# Nanobody substitutions against a Bacteroidota acyl-CoA thioester hydrolase

A phenylalanine in a loop near the C-terminus is the landmark of this site on the target, an acyl-CoA thioester hydrolase from Bacteroidota. The starting nanobody (VHH) surrounds it with CDR1, CDR3 and framework side chains.

Target sequence: MHTYSESFDVAPSDLDELNHVNNIRYVEWIQDISKKHWHKATTEDIRQSMIWVVRNHNISYQKSAVLGDTIQIETYIAENKGPISTRVVEIKNKNTGDLLVKGTTDWCLLDAKTFRPKRVPEEVAALFMS

Starting binder: QVQLVESGGGMVQPGGSLRLSCAASGFTFKNYDMHWVRRAPGKGPEWVSTIYGSGGSASYADSVEGRFTISRDNAKNTLYLQMNSLKPEDTALYYCAKVDFGDSGDPTIYWGQGTQVTVSS

Predicted complex (target, then binder):
């Protein structure tokens, strides 16, 4: 399976009033890396023809991150079933290896011209499975 | 019970700007991604932009990227589309949309009535 990863340091703007990374920030990071992975793996023609809407987020918060931590995020497509693509995102502390957050998102594919569900084409699915 | 009401359309000359609004009610607005879709005369629907419910990240059709900005105010249950550098090709009826999934997993798409944008010299 094709994986995509990024690393970055926790910024002061990421913190809540308890000086831990705000849970909303993790959701933003999940969406951002998902978009980056899609853009990196696909052509402009594919992106113009397809839109993704979130059907479901399942997010598990294991440990907090704080200022000074380095975040490592890794993502991959676990499964395609009809119009649904299931994406896993794992957020880890790069220094300790601890899993901080794990997200599983069901993305529903809509045809950009009709705004109706369409099954994930095999050629598109293959971009994320090799 | 879901209601979406678009407003802010009108006539403008090429190069002009308009800001569309969509007032939402009947659901927990902040929990749902929201979309703008347009329908030009004699054509089917064309996706314009999506804003995700958490964190405010957005996606745009290539034809509008750099010119249009989607935004939301979750406290006011309102979706916006700022349209700059308008072209005659942007002439369309603009709808906001919400996608909802039932127990079966088949999506239901809720639309407003639309607001007309006309760009002509």
């Amino acid at each position: 399976m094709h994986t995509y990863s990024e690393s970055f340091d926790v910024a002061p703007s990421d913190l809540d009033e308890l000086n831990h990374v705000n849970n909303i920030r993790y959701v933003e990071w999940i969406q951002d890396i998902s978009k980056k992975h899609w853009h990196k793996a696909t052509t402009e023609d594919i992106r113009q023809s397809m839109i993704w809407v979130v059907r479901n987020h399942n997010i598990s918060y294991q440990k907090s991150a704080v200022l000074g931590d380095t975040i490592q995020i890794e993502t991959y497509i676990a499964e395609n079933k009809g119009p649904i693509s299931t994406r896993v995102v794992e957020i880890k502390n790069k220094n300790t290896g601890d899993l901080l957050v794990k997200g599983t998102t069901d993305w529903c594919l809509l045809d950009a011209k009709t705004f109706r569900p369409k099954r994930v084409p095999e050629e598109v699915a293959a971009l994320f499975m090799s | 019970q879901v209601q979406l009401v678009e407003s802010g359309g009108g006539m403008v000359q090429p190069g002009g700007s308009l800001r569309l609004s969509c007032a939402a009610s009947g659901f927990t607005f902040k929990n749902y991604d929201m979309h703008w879709v347009r329908r030009a005369p004699g054509k089917g629907p064309e996706w314009v932009s999506t804003i995700y419910g958490s964190g405010g990240s957005a996606s745009y059709a290539d034809s509008v990227e750099g010119r249009f900005t989607i935004s939301r105010d979750n406290a006011k249950n309102t979706l916006y589309l700022q349209m700059n550098s308008l072209k005659p090709e942007d002439t369309a009826l603009y709808y906001c949309a919400k996608v909802d999934f039932g127990d079966s997993g088949d999506p239901t798409i809720y639309w407003g009535q639309g607001t007309q944008v006309t760009v002509s010299s």

That residue, target Phe115, shares the site with a strand bearing Val53 and Arg55 and a helix bearing Val27, Glu28 and Gln31. Numbering is sequential along each chain and follows no antibody scheme. All structures and outcomes here come from computation, and none from experiment.

## Gly105→Asp

Predicted affinity is higher with Gly105→Asp than in the starting design. The CDR3 glycine only grazes target Arg55, whereas aspartate forms a salt bridge with it. This charge pairing likely explains the gain, and the mutant becomes the running best.

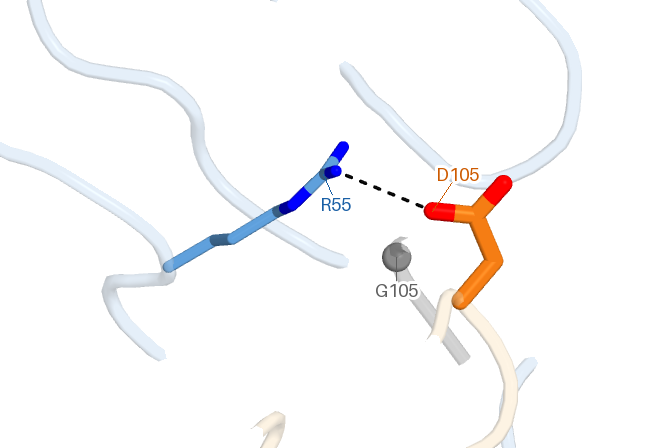
Gly105→Asp beside target Arg55, with the old residue in gray, the new side chain in orange and the target in blue. Throughout, dashed lines are the polar contacts of just the one model drawn; only those that persist from model to model count as bonds in the text.

## Ala58→Arg/Val99→Tyr

Ala58→Arg/Val99→Tyr is predicted to be roughly neutral. In CDR2, position 58 goes from light contact to a backbone hydrogen bond with target Lys35. In CDR3, tyrosine keeps valine's contact with target Phe115 and adds Val53 and Leu110. Binder His35 and Ala97 lose Phe115, however, so gains and losses may cancel. Neither substitution is kept.

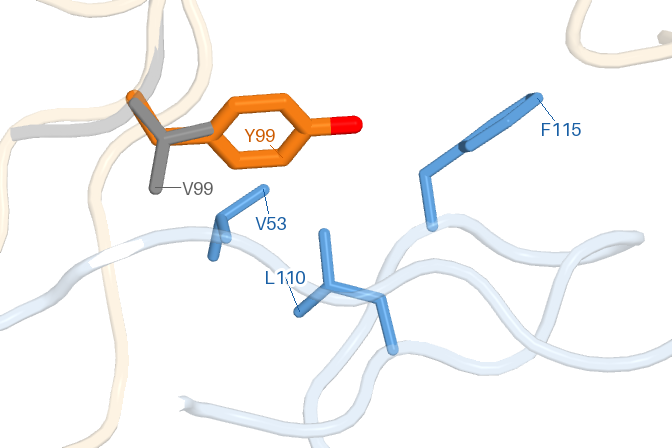
Val99→Tyr with target Val53, Leu110 and Phe115.

## Phe101→Asn

Phe101→Asn ranks lower than the running best and is dropped. The CDR3 phenylalanine lies against target Val53, Arg55 and Cys108, while asparagine only brushes Arg55 and the binder adopts a different pose. A small polar amide seems a poor cover for this strand surface.

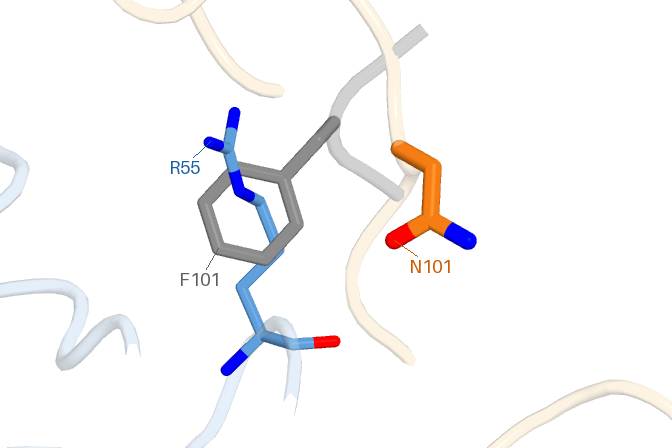
Phe101→Asn near target Arg55, with the old binder superposed on the new pose.

## Tyr52→Met

Predicted binding is weaker with Tyr52→Met. The CDR2 tyrosine rests against target Gln31, Val54 and Trp107 and hydrogen-bonds to the backbone of target Trp52. Methionine makes only glancing contact with target Gln31 and His57, suggesting that a flexible chain cannot fill in for the ring. Tyrosine stays.

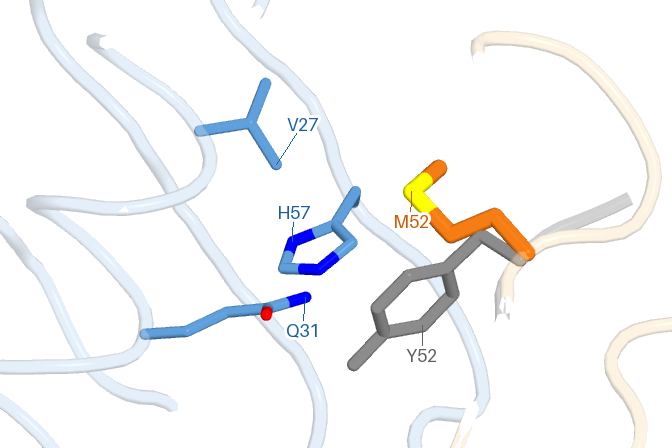
Tyr52→Met with target Val27, Gln31 and His57, the old binder superposed on the new pose.

## Ser54→Ile/Gly56→Asn

The CDR2 pair Ser54→Ile/Gly56→Asn is predicted to be beneficial. Serine hardly reaches target Val27 and Gln31, but isoleucine packs against the former and makes a backbone hydrogen bond with the latter. Position 56, previously without a steady partner, gains a backbone hydrogen bond with target Glu28. Elsewhere, binder Val99 picks up target Val53, and binder Tyr52 loses its hydrogen bond.

A closer fit to the helix is the probable benefit, though neither substitution can be credited alone. Both enter the running best.

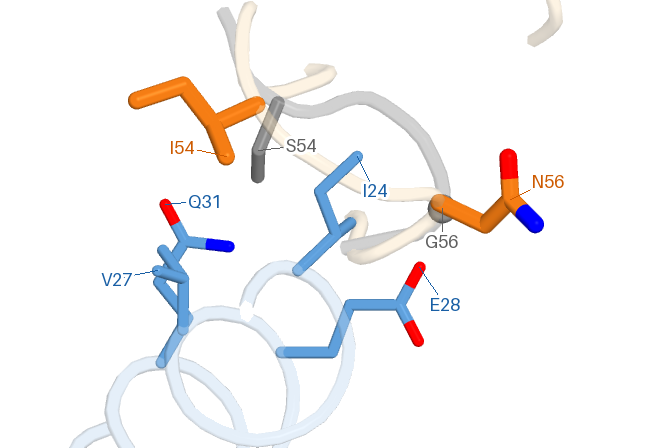
Ser54→Ile/Gly56→Asn with target Ile24, Val27, Glu28 and Gln31.

## Gly55→His

Gly55→His is predicted to weaken binding greatly and is discarded. The glycine sits just within reach of target Ile24 and Glu28. Histidine meets target Val27, but binder Ile54 loses its backbone hydrogen bond with target Gln31. This stretch of CDR2 may need glycine's small size or backbone freedom.

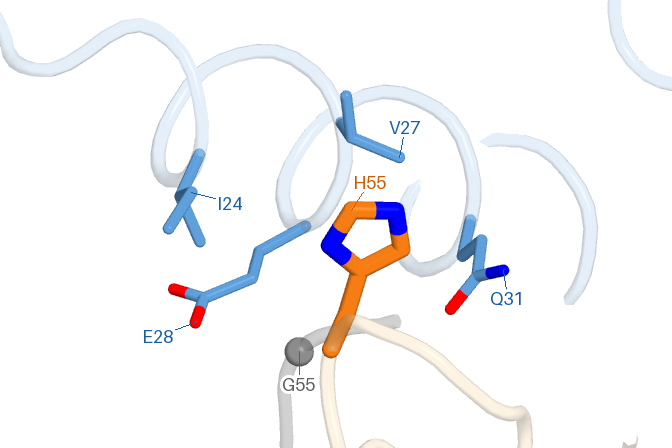
Gly55→His with target Ile24, Val27, Glu28 and Gln31.

## His35→Trp/Tyr52→Phe

The His35→Trp/Tyr52→Phe mutant ranks higher and becomes the running best. In CDR1, tryptophan keeps histidine's contacts with target Val53 and Phe115 and extends to Ile51 and Leu110. Binder Phe52 retains the tyrosine's packing partners. Binder Asn56 now packs and hydrogen-bonds with target Glu28, while binder Val99 loses target Val53 and Phe115.

The broad indole plausibly suits this hydrophobic patch, but the gain belongs to the pair.

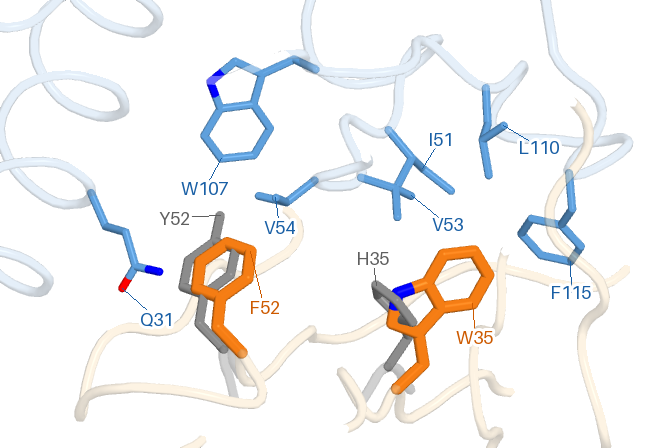
His35→Trp/Tyr52→Phe with target Gln31, Ile51, Val53, Val54, Trp107, Leu110 and Phe115.

## Phe101→Trp

With Phe101→Trp, predicted affinity is far lower. No reliable pose emerges, so the new contacts are unknown. The space that phenylalanine occupies against target Val53, Arg55 and Cys108 may be too tight for an indole. The running best is unchanged.

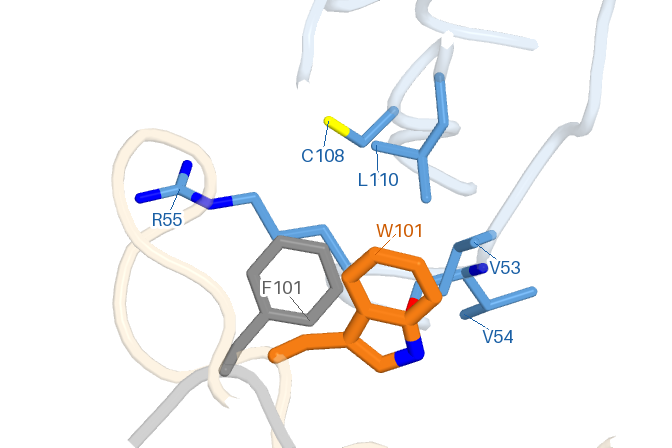
Phe101→Trp placed in the earlier pose, with target Val53, Val54, Arg55, Cys108 and Leu110.

## Ser57→Gln/Pro107→Ile

Ser57→Gln/Pro107→Ile is predicted to be strongly deleterious. In the running best, CDR2 Ser57 hydrogen-bonds to target Gln31, Asp32 and the Glu28 backbone, and CDR3 Pro107 sits against target Leu110 and Pro117. The mutant cannot be placed with confidence, and either substitution could be responsible. Both are dropped.

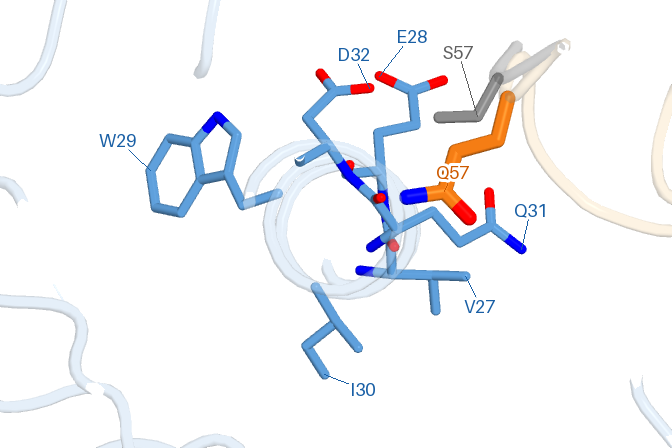
Ser57→Gln placed in the earlier pose, with target Val27 through Asp32.

## Trp35→Tyr/Phe101→Ile

Trp35→Tyr/Phe101→Ile ranks lower and is not kept. Of the tryptophan's partners, tyrosine holds only target Val53, whereas isoleucine reaches the same residues as Phe101. Binder Asn56 and Ser57 also lose their hydrogen bonds to target Glu28. Reduced coverage at position 35 is a plausible cause, although a cost from isoleucine cannot be excluded.

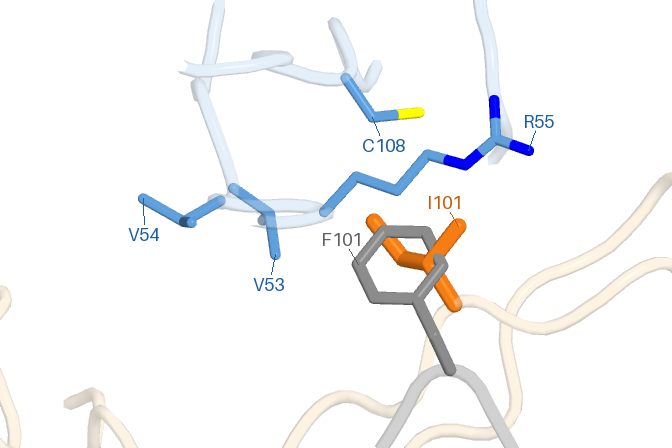
Phe101→Ile with target Val53, Val54, Arg55 and Cys108.

## Trp35→His/Gly55→Leu

Predicted binding is much weaker for Trp35→His/Gly55→Leu, so the running best stands. Histidine retains target Val53 but gives up Ile51, Leu110 and Phe115. Leucine reaches target Val27 and His57, while binder Ile54 loses target Val27 and binder Asn56 loses target Glu28. A new salt bridge from binder Glu65 to target Lys35 does not compensate. As with Gly55→His, bulk at position 55 appears to unsettle its neighbors.

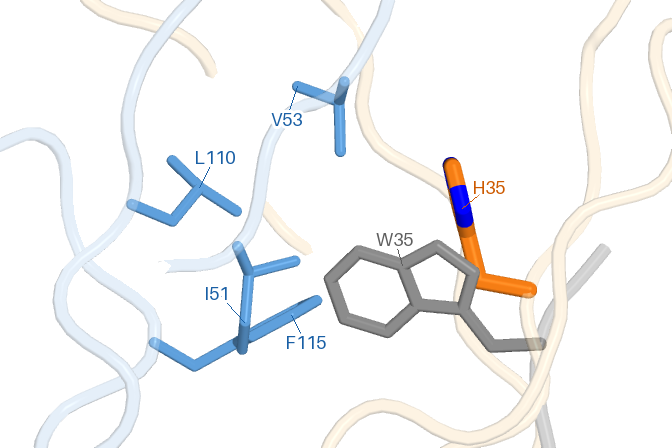
Trp35→His with target Ile51, Val53, Leu110 and Phe115.

## Ala58→Gln/Pro107→Ile

The Ala58→Gln/Pro107→Ile mutant ranks far lower and is set aside. Beforehand, Ala58 has a backbone hydrogen bond with target Lys35, and Pro107 meets target Leu110 and Pro117. Afterward, there is no dependable pose. Both mutants carrying Ile107 behave this way, which casts suspicion on it without isolating it.

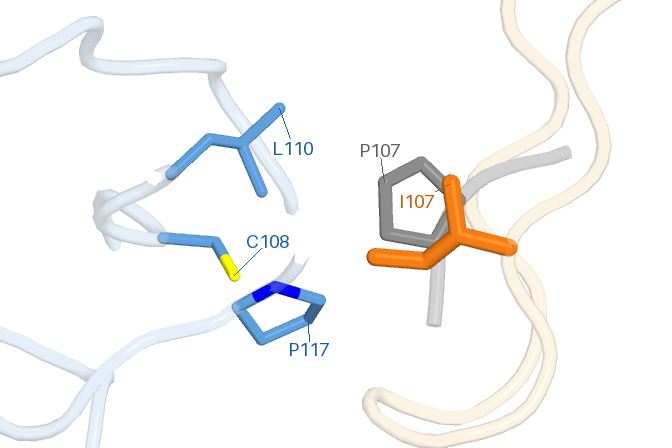
Pro107→Ile placed in the earlier pose, with target Cys108, Leu110 and Pro117.

## Phe101→Tyr

Phe101→Tyr is predicted to weaken binding sharply. It adds just a hydroxyl to the ring facing target Val53, Arg55 and Cys108, yet the pose becomes uncertain. That group may lack room or a hydrogen-bond partner, though there are no contacts to confirm this. Phenylalanine stays.

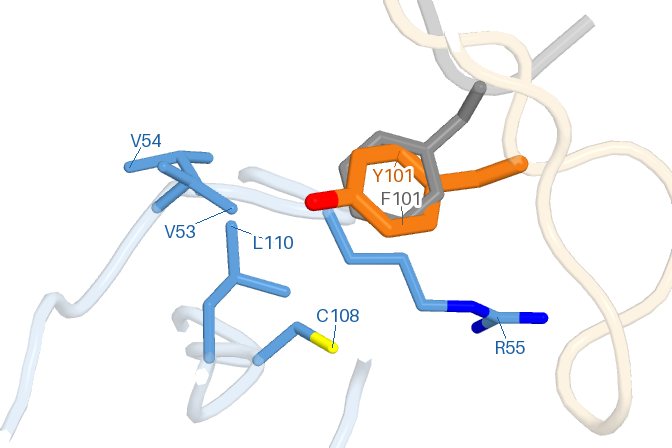
Phe101→Tyr with target Val53, Val54, Arg55, Cys108 and Leu110.

## Trp35→His/Asn56→Asp

Predicted affinity is lower with Trp35→His/Asn56→Asp. Histidine keeps target Val53 and Phe115 but loses Ile51 and Leu110. Aspartate only skims target Glu28, where asparagine makes a hydrogen bond, and binder Ser57 loses its bond to that residue's backbone. Reduced packing and repulsion between carboxylates could both contribute. Neither substitution is carried forward.

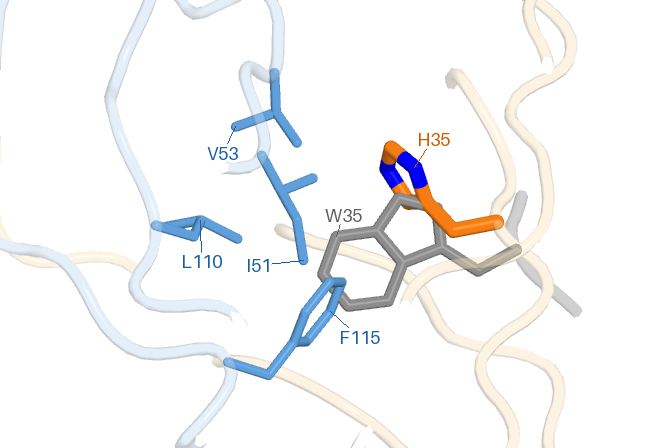
Trp35→His among target Ile51, Val53, Leu110 and Phe115.

## Phe101→Arg/Pro107→Leu

Phe101→Arg/Pro107→Leu is predicted to be highly deleterious and is rejected. It replaces the CDR3 rings that cover target Val53, Arg55, Cys108, Leu110 and Pro117, and no trustworthy pose results. Arginine might be repelled by target Arg55 and leucine might alter the loop, but their effects cannot be separated.

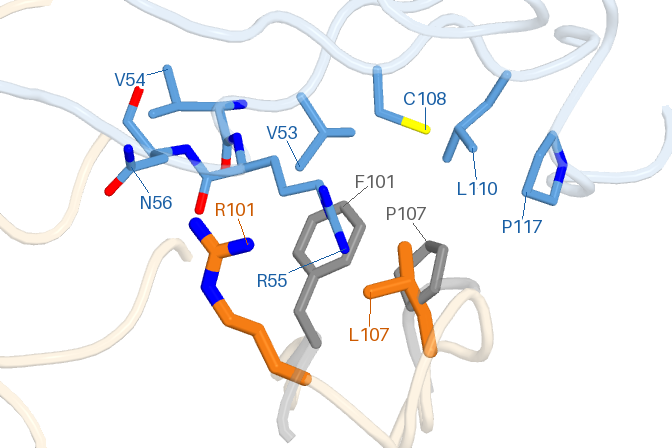
Phe101→Arg/Pro107→Leu placed in the earlier pose, with target residues including Val53, Arg55, Cys108, Leu110 and Pro117.

## Pro107→Ala

Pro107→Ala ranks far lower than the running best. Alanine scarcely reaches target Leu110 and Pro117, and a new salt bridge between binder Glu65 and target Lys35 does not offset the loss. This single substitution shows that the proline itself matters, probably by combining nonpolar packing with a restrained backbone. It is retained.

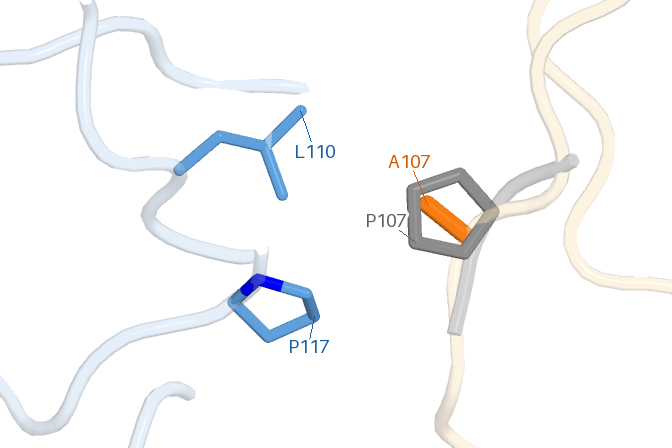
Pro107→Ala with target Leu110 and Pro117.

## His35→Trp/Tyr52→Phe/Ser54→Ile/Gly56→Asn/Gly105→Asp

The best design overall carries these substitutions and ranks far higher than the start. Its interface is predicted with moderate confidence.

Final binder: QVQLVESGGGMVQPGGSLRLSCAASGFTFKNYDMWWVRRAPGKGPEWVSTIFGIGNSASYADSVEGRFTISRDNAKNTLYLQMNSLKPEDTALYYCAKVDFGDSDDPTIYWGQGTQVTVSS

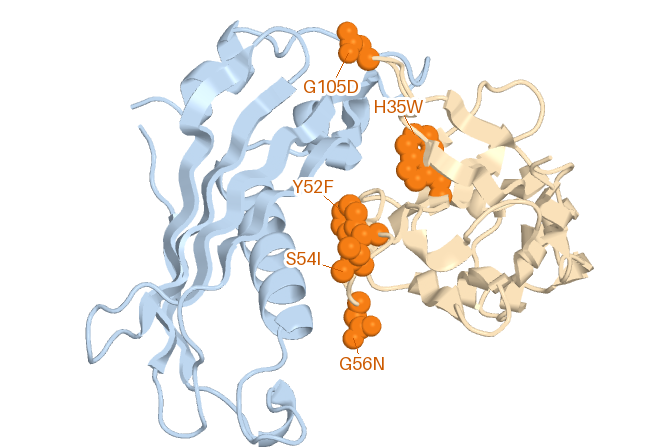
The final complex, with the target in pale blue, the binder in pale orange and side chains that differ from the start as orange spheres.

## What the target wants from a binder

The predictions favor broad nonpolar coverage of target Phe115 and the nearby strands. Binder Trp35 spans that patch, supported by Val37, Pro45, Trp47, Ile109 and Trp111. In CDR3, they favor phenylalanine at 101, proline at 107 and aspartate at 105, opposite target Arg55. Binder Asp106 also forms a salt bridge with target Arg116, although no mutant tests it.

Along the target helix, the favored CDR2 has an aromatic ring at 52, isoleucine at 54, glycine at 55, and neutral hydrogen-bonding side chains in Asn56 and Ser57.

The clearest things to avoid are a larger or more polar residue at binder position 101, loss of Pro107, bulk at 55 and methionine at 52. Smaller rings at 35 and an acid at 56 also look unfavorable, though that evidence comes only from paired substitutions.